The binder covers a surface of the large ribosomal subunit protein uL18, from bacteria, made up of strands, neighbouring helices and the loops between them. It is a nanobody with three binding loops, CDR1 to CDR3, and its numbering runs sequentially along the chain. None of these binders has been made or assayed, and all structures and binding effects are predictions.

Target sequence: MLSRNEKRKKIHRRIRKKISGTKERPRLSVYRSNGEIYGQVIDDVQGHTLLSVSSRTMKELKGTKTEKSKEVGKSLGKMAADKGITSVVFDRGGYLYHGRVKAFAEGAREGGLQF

Starting binder: QVQLVESGGGLVQAGGSLRLSCAASGRTSDILIMGWFRQAPGKEREIVGAINWIFRTTYYADSVRGRVTISRDYAQNTVYLQMNSLKPEDTAVYYCAAIDKTVVAVVADESHYAYWGQGTQVTVSS

Folding the sequences together gives this model.
Amino acid sequence: MLSRNEKRKKIHRRIRKKISGTKERPRLSVYRSNGEIYGQVIDDVQGHTLLSVSSRTMKELKGTKTEKSKEVGKSLGKMAADKGITSVVFDRGGYLYHGRVKAFAEGAREGGLQF
Amino acid sequence: QVQLVESGGGLVQAGGSLRLSCAASGRTSDILIMGWFRQAPGKEREIVGAINWIFRTTYYADSVRGRVTISRDYAQNTVYLQMNSLKPEDTAVYYCAAIDKTVVAVVADESHYAYWGQGTQVTVSS
């Protein structure tokens, strides 16, 4: 029997067969632990991670984990826009699109990312 | 705080290989990205590559692409820089650096790295 994390990784491998980031439209990928949310922006053609984001350093944020995830996404979107990155392909990392993952994605859109 | 100690530098002939190590200690659970930089005599310090602590994805500068590999030993909080096909222009002091507190990190931006090692000399003879 596969663990929850092994099942997620299996789903993520299937997603990755269909999703790849480029310089013009990098891949926005998410990882979610019990207490934190992480993201990265990747040019898969060059194998470059361009941006990385973590909720771990946002200790001043108040609210639920979902509310914090939205702010993390928004911060990422703003930095991406500052670096000229506006269009991405969203990779939900093998997670369902709800809760913290959805909030992160919505925040990233509010910050300026299109996907 | 995080402390970084590089090792593995030395003299090597052109075409050879060398593996640098960076041991991290202190509050290593806060590390987001570990990077390798180098500074050749008379030149600006430049990124060589980096590894994301969570995703394990990497970045490599164009000048070294295909010749270096960054890996991590989770058990010892150690990051390695394997350098192959070394050239005289790779001669430099190599620095390990870490990003720990930036919410959104620009991987190739030196100003985002808060902790730095003392450096290890790599000399490639022709």

The first mutant changes isoleucine 33 to valine, isoleucine 54 to valine and lysine 101 to proline. Ile33 (CDR1) grazes target Ser52, Ile54 (CDR2) rests against target Tyr31 and Tyr38, and Lys101 (CDR3) grazes target Thr57. Together, the replacements increase predicted affinity, and this becomes the running best. The valines keep the old contacts, while Pro101 settles against target Thr57 and may stiffen CDR3, although no single replacement can be credited.

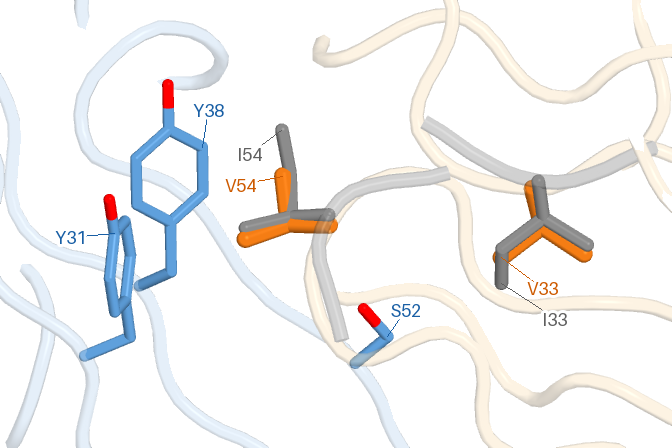
Isoleucines 33 and 54 to valine beside target Tyr31, Tyr38 and Ser52, with old side chains gray, new ones orange and target residues blue. Each close-up shows one of several predicted models, with close polar atoms joined by dashes; a bond that most other predictions lack is treated as absent in the text.

Next, CDR2 takes asparagine 52 to arginine and tyrosine 59 to asparagine. Asn52 hydrogen-bonds to target Ser52, and Tyr59 lies against target His48. The predicted outcome is a large loss of binding. No reliable complex emerges, perhaps because arginine is too long for its site or asparagine covers the histidine poorly.

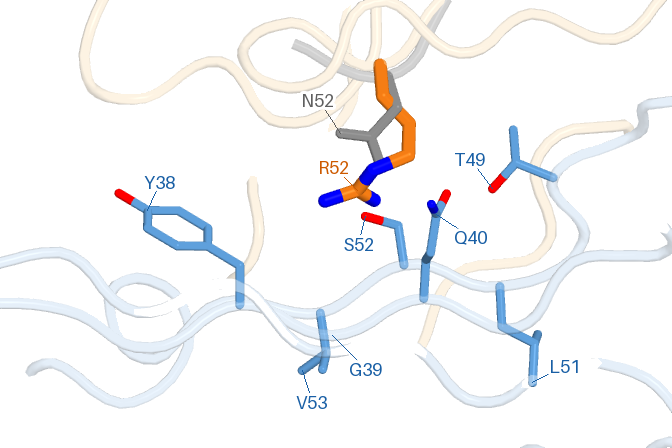
Asparagine 52 to arginine, superimposed on the earlier pose, near target Gln40, Thr49 and Ser52.

Serine 29 to tryptophan is paired with valine 103 to histidine. Ser29 (CDR1) and Val103 (CDR3) only brush target Arg56 and Thr57, respectively. This mutant will presumably bind on par with the running best, which is retained. Trp29 skims target Arg56 and His103 skims target Met58, so the added bulk apparently finds little to grip.

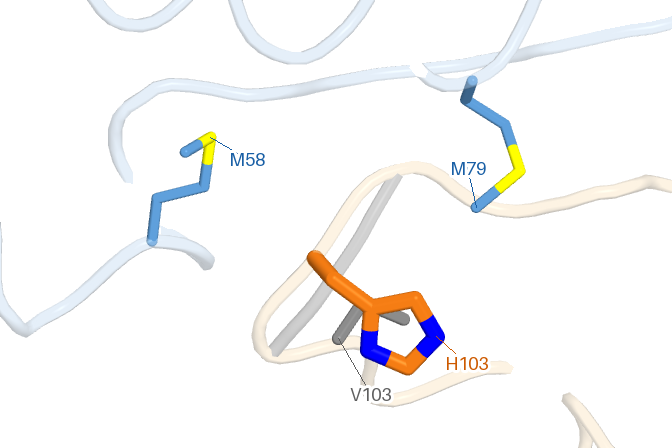
Valine 103 to histidine near target Met58 and Met79.

Another CDR2 mutant combines phenylalanine 55 to leucine with threonine 58 to tyrosine. Phe55 sits among target Val30, Tyr31, Tyr38, Gly39 and Gln40, while Thr58 shares a backbone hydrogen bond with target Thr49. In short, binding is likely much worse. The binder cannot be placed with confidence; leucine may fail to fill a site suited to a flat ring, though Tyr58 could also interfere.

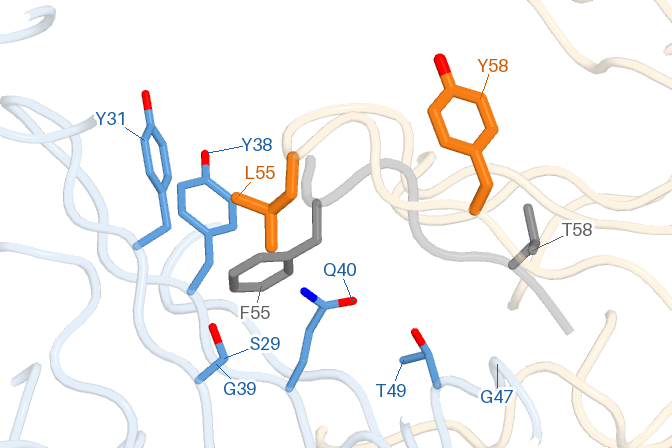
Phenylalanine 55 to leucine and threonine 58 to tyrosine, with target Tyr31, Tyr38, Gln40 and Thr49.

Valine 54 to isoleucine, a reversion, comes with threonine 102 to serine. Val54 contacts target Tyr31 and Tyr38, and Thr102 (CDR3) grazes target Thr57. Owing to this pair, the modelled complex strengthens, and both are carried forward. The new residues keep the same partners. Isoleucine may fill the space beside the tyrosines better, but the contacts do not settle the cause.

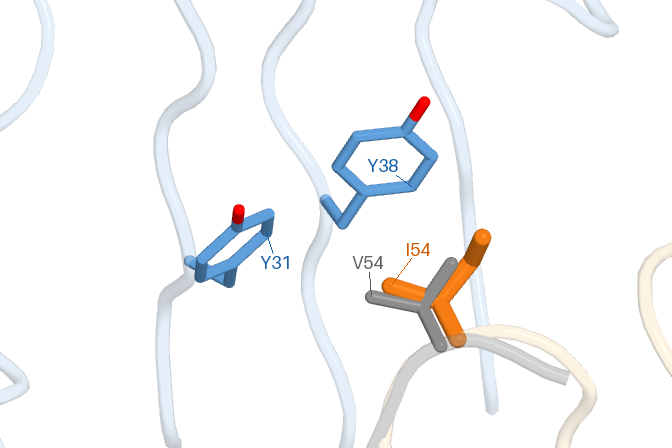
Valine 54 to isoleucine beside target Tyr31 and Tyr38.

The next replacements are tyrosine 59 to glutamate and valine 107 to leucine. Tyr59 leans on target His48; Val107 (CDR3) contacts target Thr49 and Leu50 and pairs with the Leu50 backbone. The change decreases predicted affinity. Glu59 adds hydrogen bonds to target Thr49, but Leu107 loses the backbone pairing. Valine favors an extended strand more than leucine does, which may explain the loss.

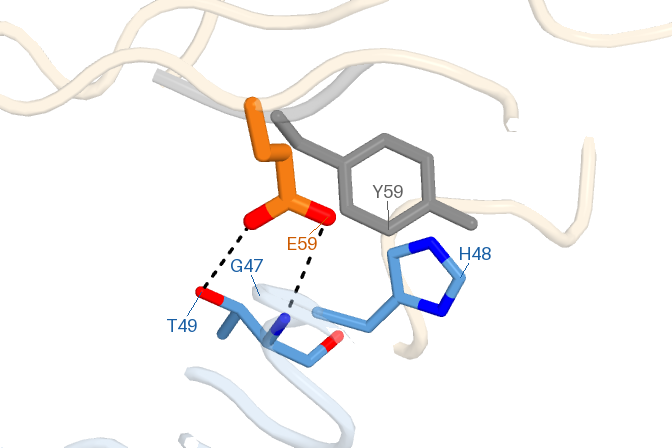
Tyrosine 59 to glutamate near target His48 and Thr49, with the old binder superimposed on the new pose.

Aspartate 30 to glutamate accompanies phenylalanine 55 to threonine. Asp30 (CDR1) forms a salt bridge with target Lys59, and Phe55 occupies the site by target Tyr31 and Tyr38. The computed outcome is a severe loss of binding, with no dependable pose. Since glutamate preserves the charge, removal of the ring is the likelier cause.

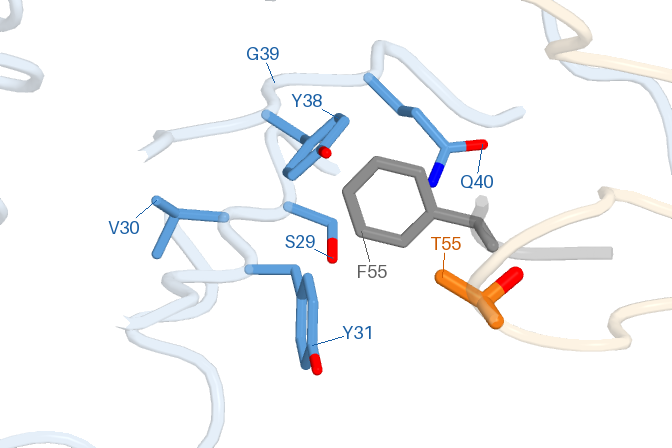
Phenylalanine 55 to threonine among target Val30, Tyr31, Tyr38 and Gln40.

A triple mutant carries threonine 57 to isoleucine, proline 101 to leucine and serine 102 to aspartate. Binder Thr57 (CDR2) hydrogen-bonds to target Gln40 and contacts target Thr49. Pro101 meets target Thr57 through packing and a backbone hydrogen bond, and Ser102 brushes the same residue. This mutant is expected to bind far more weakly than the running best. Its placement is uncertain; isoleucine's lack of a hydroxyl for target Gln40 is one possible reason.

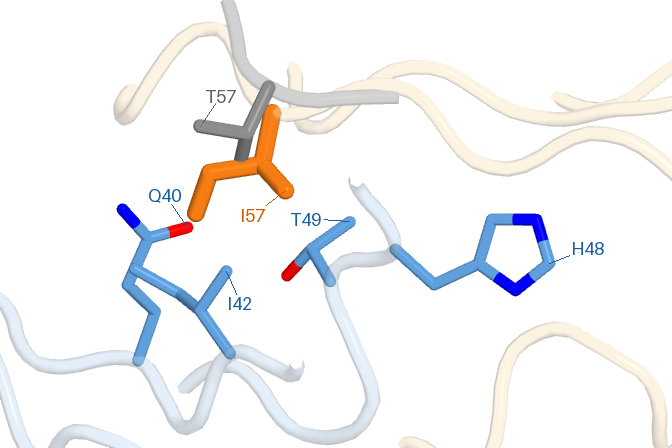
Threonine 57 to isoleucine, superimposed on the earlier pose, near target Gln40, Ile42 and Thr49.

Asparagine 52 to histidine is then combined with tyrosine 59 to phenylalanine, at the positions facing target Ser52 and His48. The verdict is likely better binding, and this becomes the running best. His52 keeps the hydrogen bond and Phe59 the ring contact, suggesting that the tyrosine hydroxyl is dispensable. Binder Leu32 shifts onto target Tyr38 and Ser54, but the source of the gain is unclear.

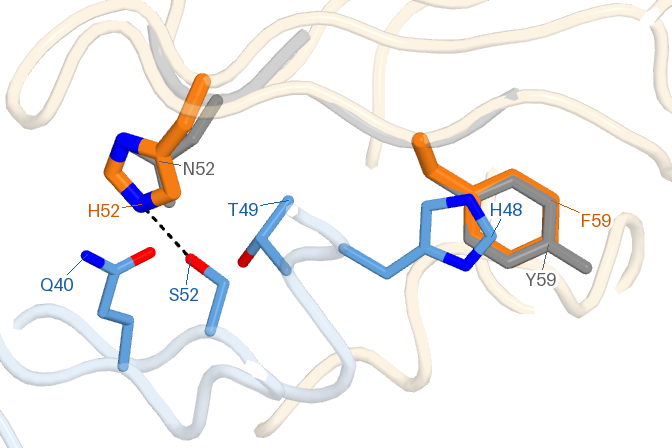
Asparagine 52 to histidine and tyrosine 59 to phenylalanine, with target Gln40, His48, Thr49 and Ser52.

Leucine 32 to asparagine, isoleucine 99 to tyrosine and valine 107 to alanine follow together. Leu32 (CDR1) contacts target Tyr38 and Ser54, Ile99 (CDR3) has no consistent target partner, and Val107 runs along target Thr49 to Leu51. With these replacements, the predicted complex weakens sharply and has no well-defined pose. Lost nonpolar packing at 32 and 107 is a plausible cause, as is a loop disturbed by Tyr99.

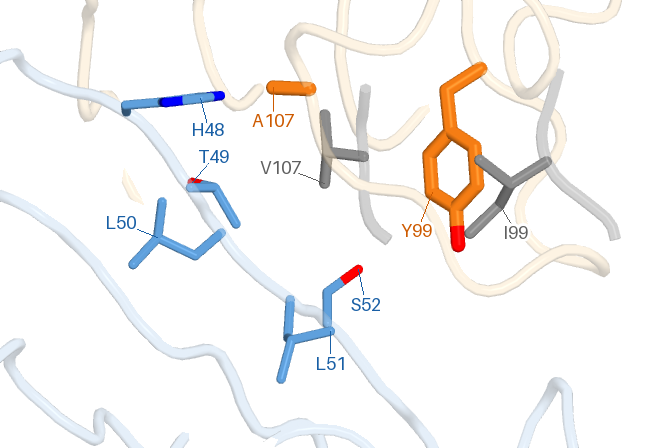
Valine 107 to alanine and isoleucine 99 to tyrosine, with target His48 through Ser52.

Isoleucine 31 to leucine is tried with proline 101 to leucine. Ile31 (CDR1) makes no lasting target contact, whereas Pro101 engages target Thr57. The change lowers predicted affinity. Leu31 stays unengaged, Leu101 only skims target Thr57, and binder Val107 loses contact with target Leu51. Either leucine might subtly reshape its loop.

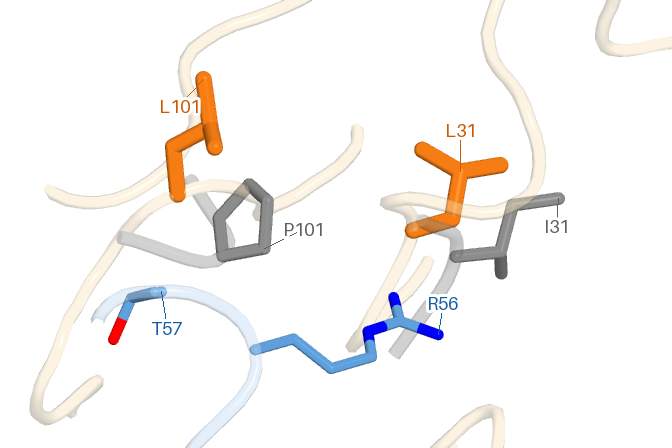
Proline 101 and isoleucine 31 to leucine, with target Arg56 and Thr57.

In CDR3, valine 106 to threonine joins valine 107 to asparagine. Val106 nestles against target Leu51, Met79 and Lys83, and Val107 pairs with the backbone of target Leu50. The predicted outcome is a loss of binding. Thr106 leaves its site, and the backbone pairing of Asn107 slips to target Thr49, displacing that of binder Thr58. Polar side chains seem unable to hold this strand in register.

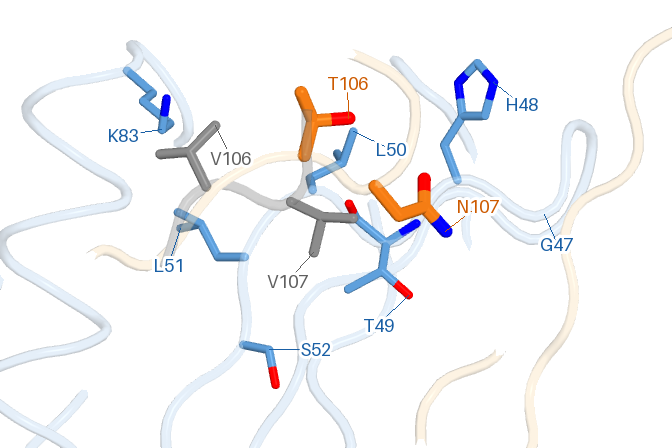
Valine 106 to threonine and valine 107 to asparagine, with target Gly47 through Ser52 and Lys83.

Another mutant has isoleucine 31 to glutamine, threonine 57 to tyrosine and valine 104 to arginine. Ile31 lacks a steady partner, binder Thr57 fits against target Gln40, Ile42 and Thr49, and Val104 (CDR3) lodges among target Val53, Ser75, Leu76 and Met79. It will presumably bind much more weakly than the running best. No credible arrangement is found; burying arginine in a largely nonpolar pocket should be costly, and Tyr57 may crowd its neighbours.

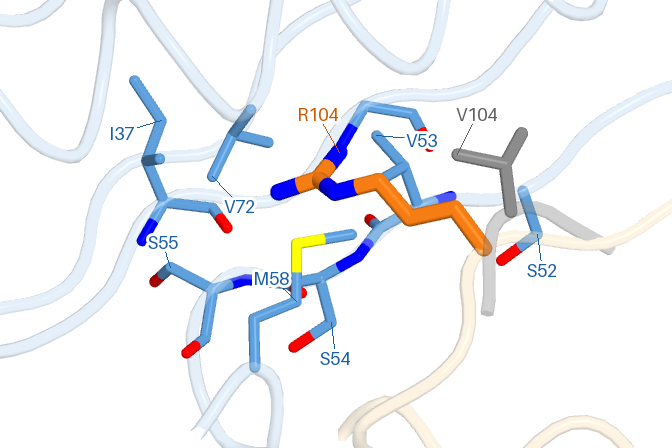
Valine 104 to arginine, superimposed on the earlier pose, near target Val53, Met58 and Val72.

Phenylalanine 59 to tyrosine and proline 101 to lysine restore starting residues. Phe59 contacts target His48, and Pro101 contacts target Thr57. In brief, there is likely no change in binding, and the running best stands. Tyr59 keeps the ring contact. Lys101 only grazes target Thr57, but binder Val103 gains a backbone bond to target Ser54 and contact with target Met58, possibly compensating.

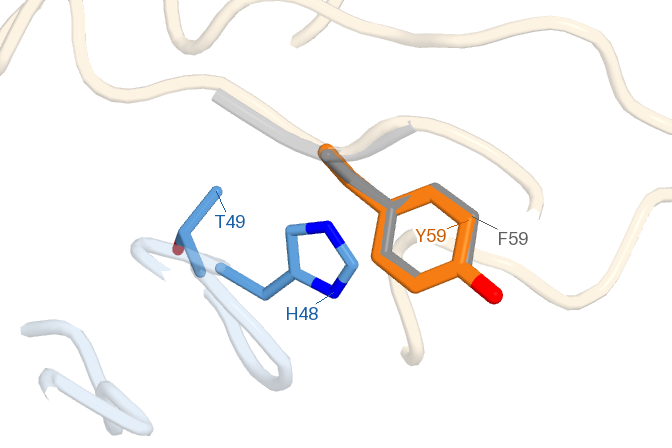
Phenylalanine 59 to tyrosine beside target His48 and Thr49.

Isoleucine 54 to methionine is paired with valine 103 to threonine. Ile54 rests on target Tyr31 and Tyr38, while Val103 brushes target Ser52. Owing to these replacements, the modelled complex weakens greatly, leaving no trustworthy pose. Position 103 tolerated histidine earlier, so suspicion falls on the flexible, unbranched methionine, without proof.

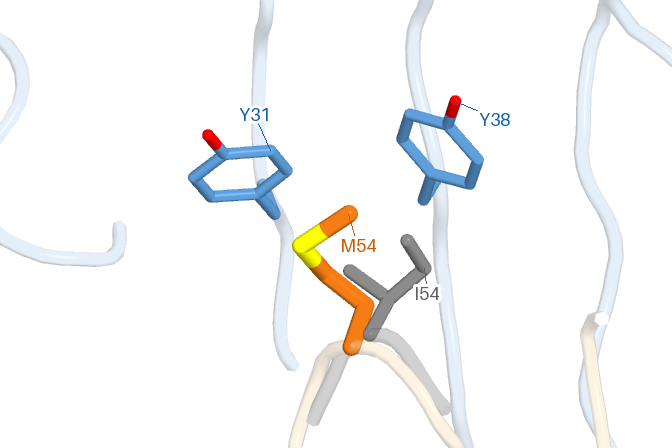
Isoleucine 54 to methionine beside target Tyr31 and Tyr38.

Leucine 32 to histidine, threonine 57 to tyrosine and isoleucine 99 to valine make up the next mutant. Leu32 touches target Tyr38 and Ser54, binder Thr57 bonds to target Gln40, and Ile99 has no regular partner. The change greatly decreases predicted affinity, and the pose is unresolved. Tyr57 again accompanies a large loss, consistent with a cramped site, though His32 may contribute.

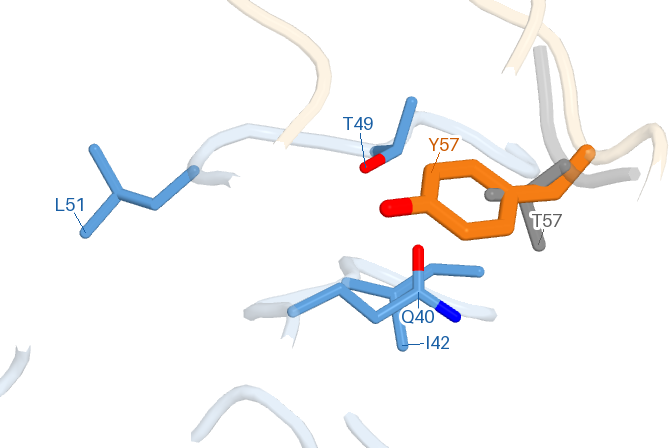
Threonine 57 to tyrosine, superimposed on the earlier pose, near target Gln40, Ile42, Thr49 and Leu51.

Leucine 32 to tyrosine comes with valine 104 to isoleucine. Leu32 lies on target Tyr38 and Ser54, and Val104 fills the pocket beside target Leu76. The computed outcome is a large loss of binding. Tyr32 adds hydrogen bonds along target Ser52 to Ser54, yet Ile104 loses target Leu76, and Pro101 its backbone bond to target Thr57. The extra bulk may keep CDR3 from seating properly.

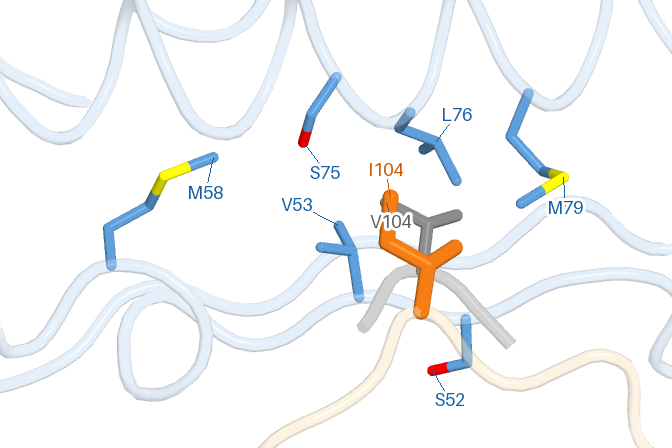
Valine 104 to isoleucine among target Val53, Ser75, Leu76 and Met79.

Histidine 52 to asparagine is combined with proline 101 to lysine. His52 hydrogen-bonds to target Ser52, and Pro101 engages target Thr57. This mutant is expected to bind more strongly than the running best and replaces it. Asn52 now bonds to target Gln40, Thr49 and Ser52, Lys101 has no steady partner, and binder Asp109 gains a salt bridge with target Lys83. The compact amide's wider bonding may explain the gain, though its effect is not isolated.

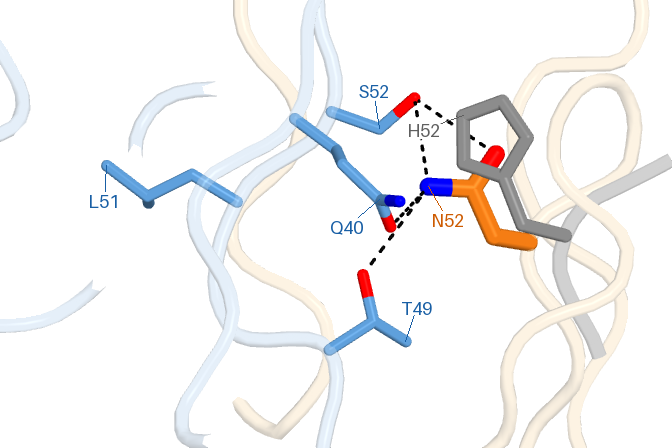
Histidine 52 to asparagine among target Gln40, Thr49, Leu51 and Ser52.

That mutant is the best overall, with a confidently modelled interface and far better predicted binding than the start. Its net replacements are isoleucine 33 to valine, tyrosine 59 to phenylalanine and threonine 102 to serine.

Final binder: QVQLVESGGGLVQAGGSLRLSCAASGRTSDILVMGWFRQAPGKEREIVGAINWIFRTTFYADSVRGRVTISRDYAQNTVYLQMNSLKPEDTAVYYCAAIDKSVVAVVADESHYAYWGQGTQVTVSS

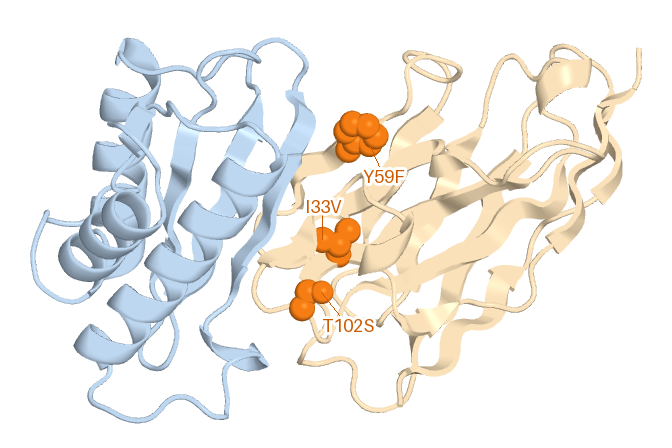
The final complex, target pale blue and binder pale orange, with side chains that differ from the start as orange spheres.

For this target, the predictions favor a CDR3 strand that pairs through binder Ala105 and Val107 with the backbone of target Ser52 and Leu50. Valines at binder 104, 106 and 107 suit the nonpolar surface around target Leu51, Val53, Leu76 and Met79. In CDR2, they favor branched Ile54 beside target Tyr38, aromatic Phe55 by target Tyr31 and Tyr38, compact polar Asn52 and Thr57 near target Gln40 and Thr49, and a ring at 59 against target His48. Binder Leu32 adds packing, while Asp30 and Asp109 meet target Lys59 and Lys83. Although replacements were never made singly, the predictions argue against shrinking Phe55, enlarging binder Leu32 or Thr57, placing arginine at 52, or making the contacting valines bulkier or polar, even when new hydrogen bonds result.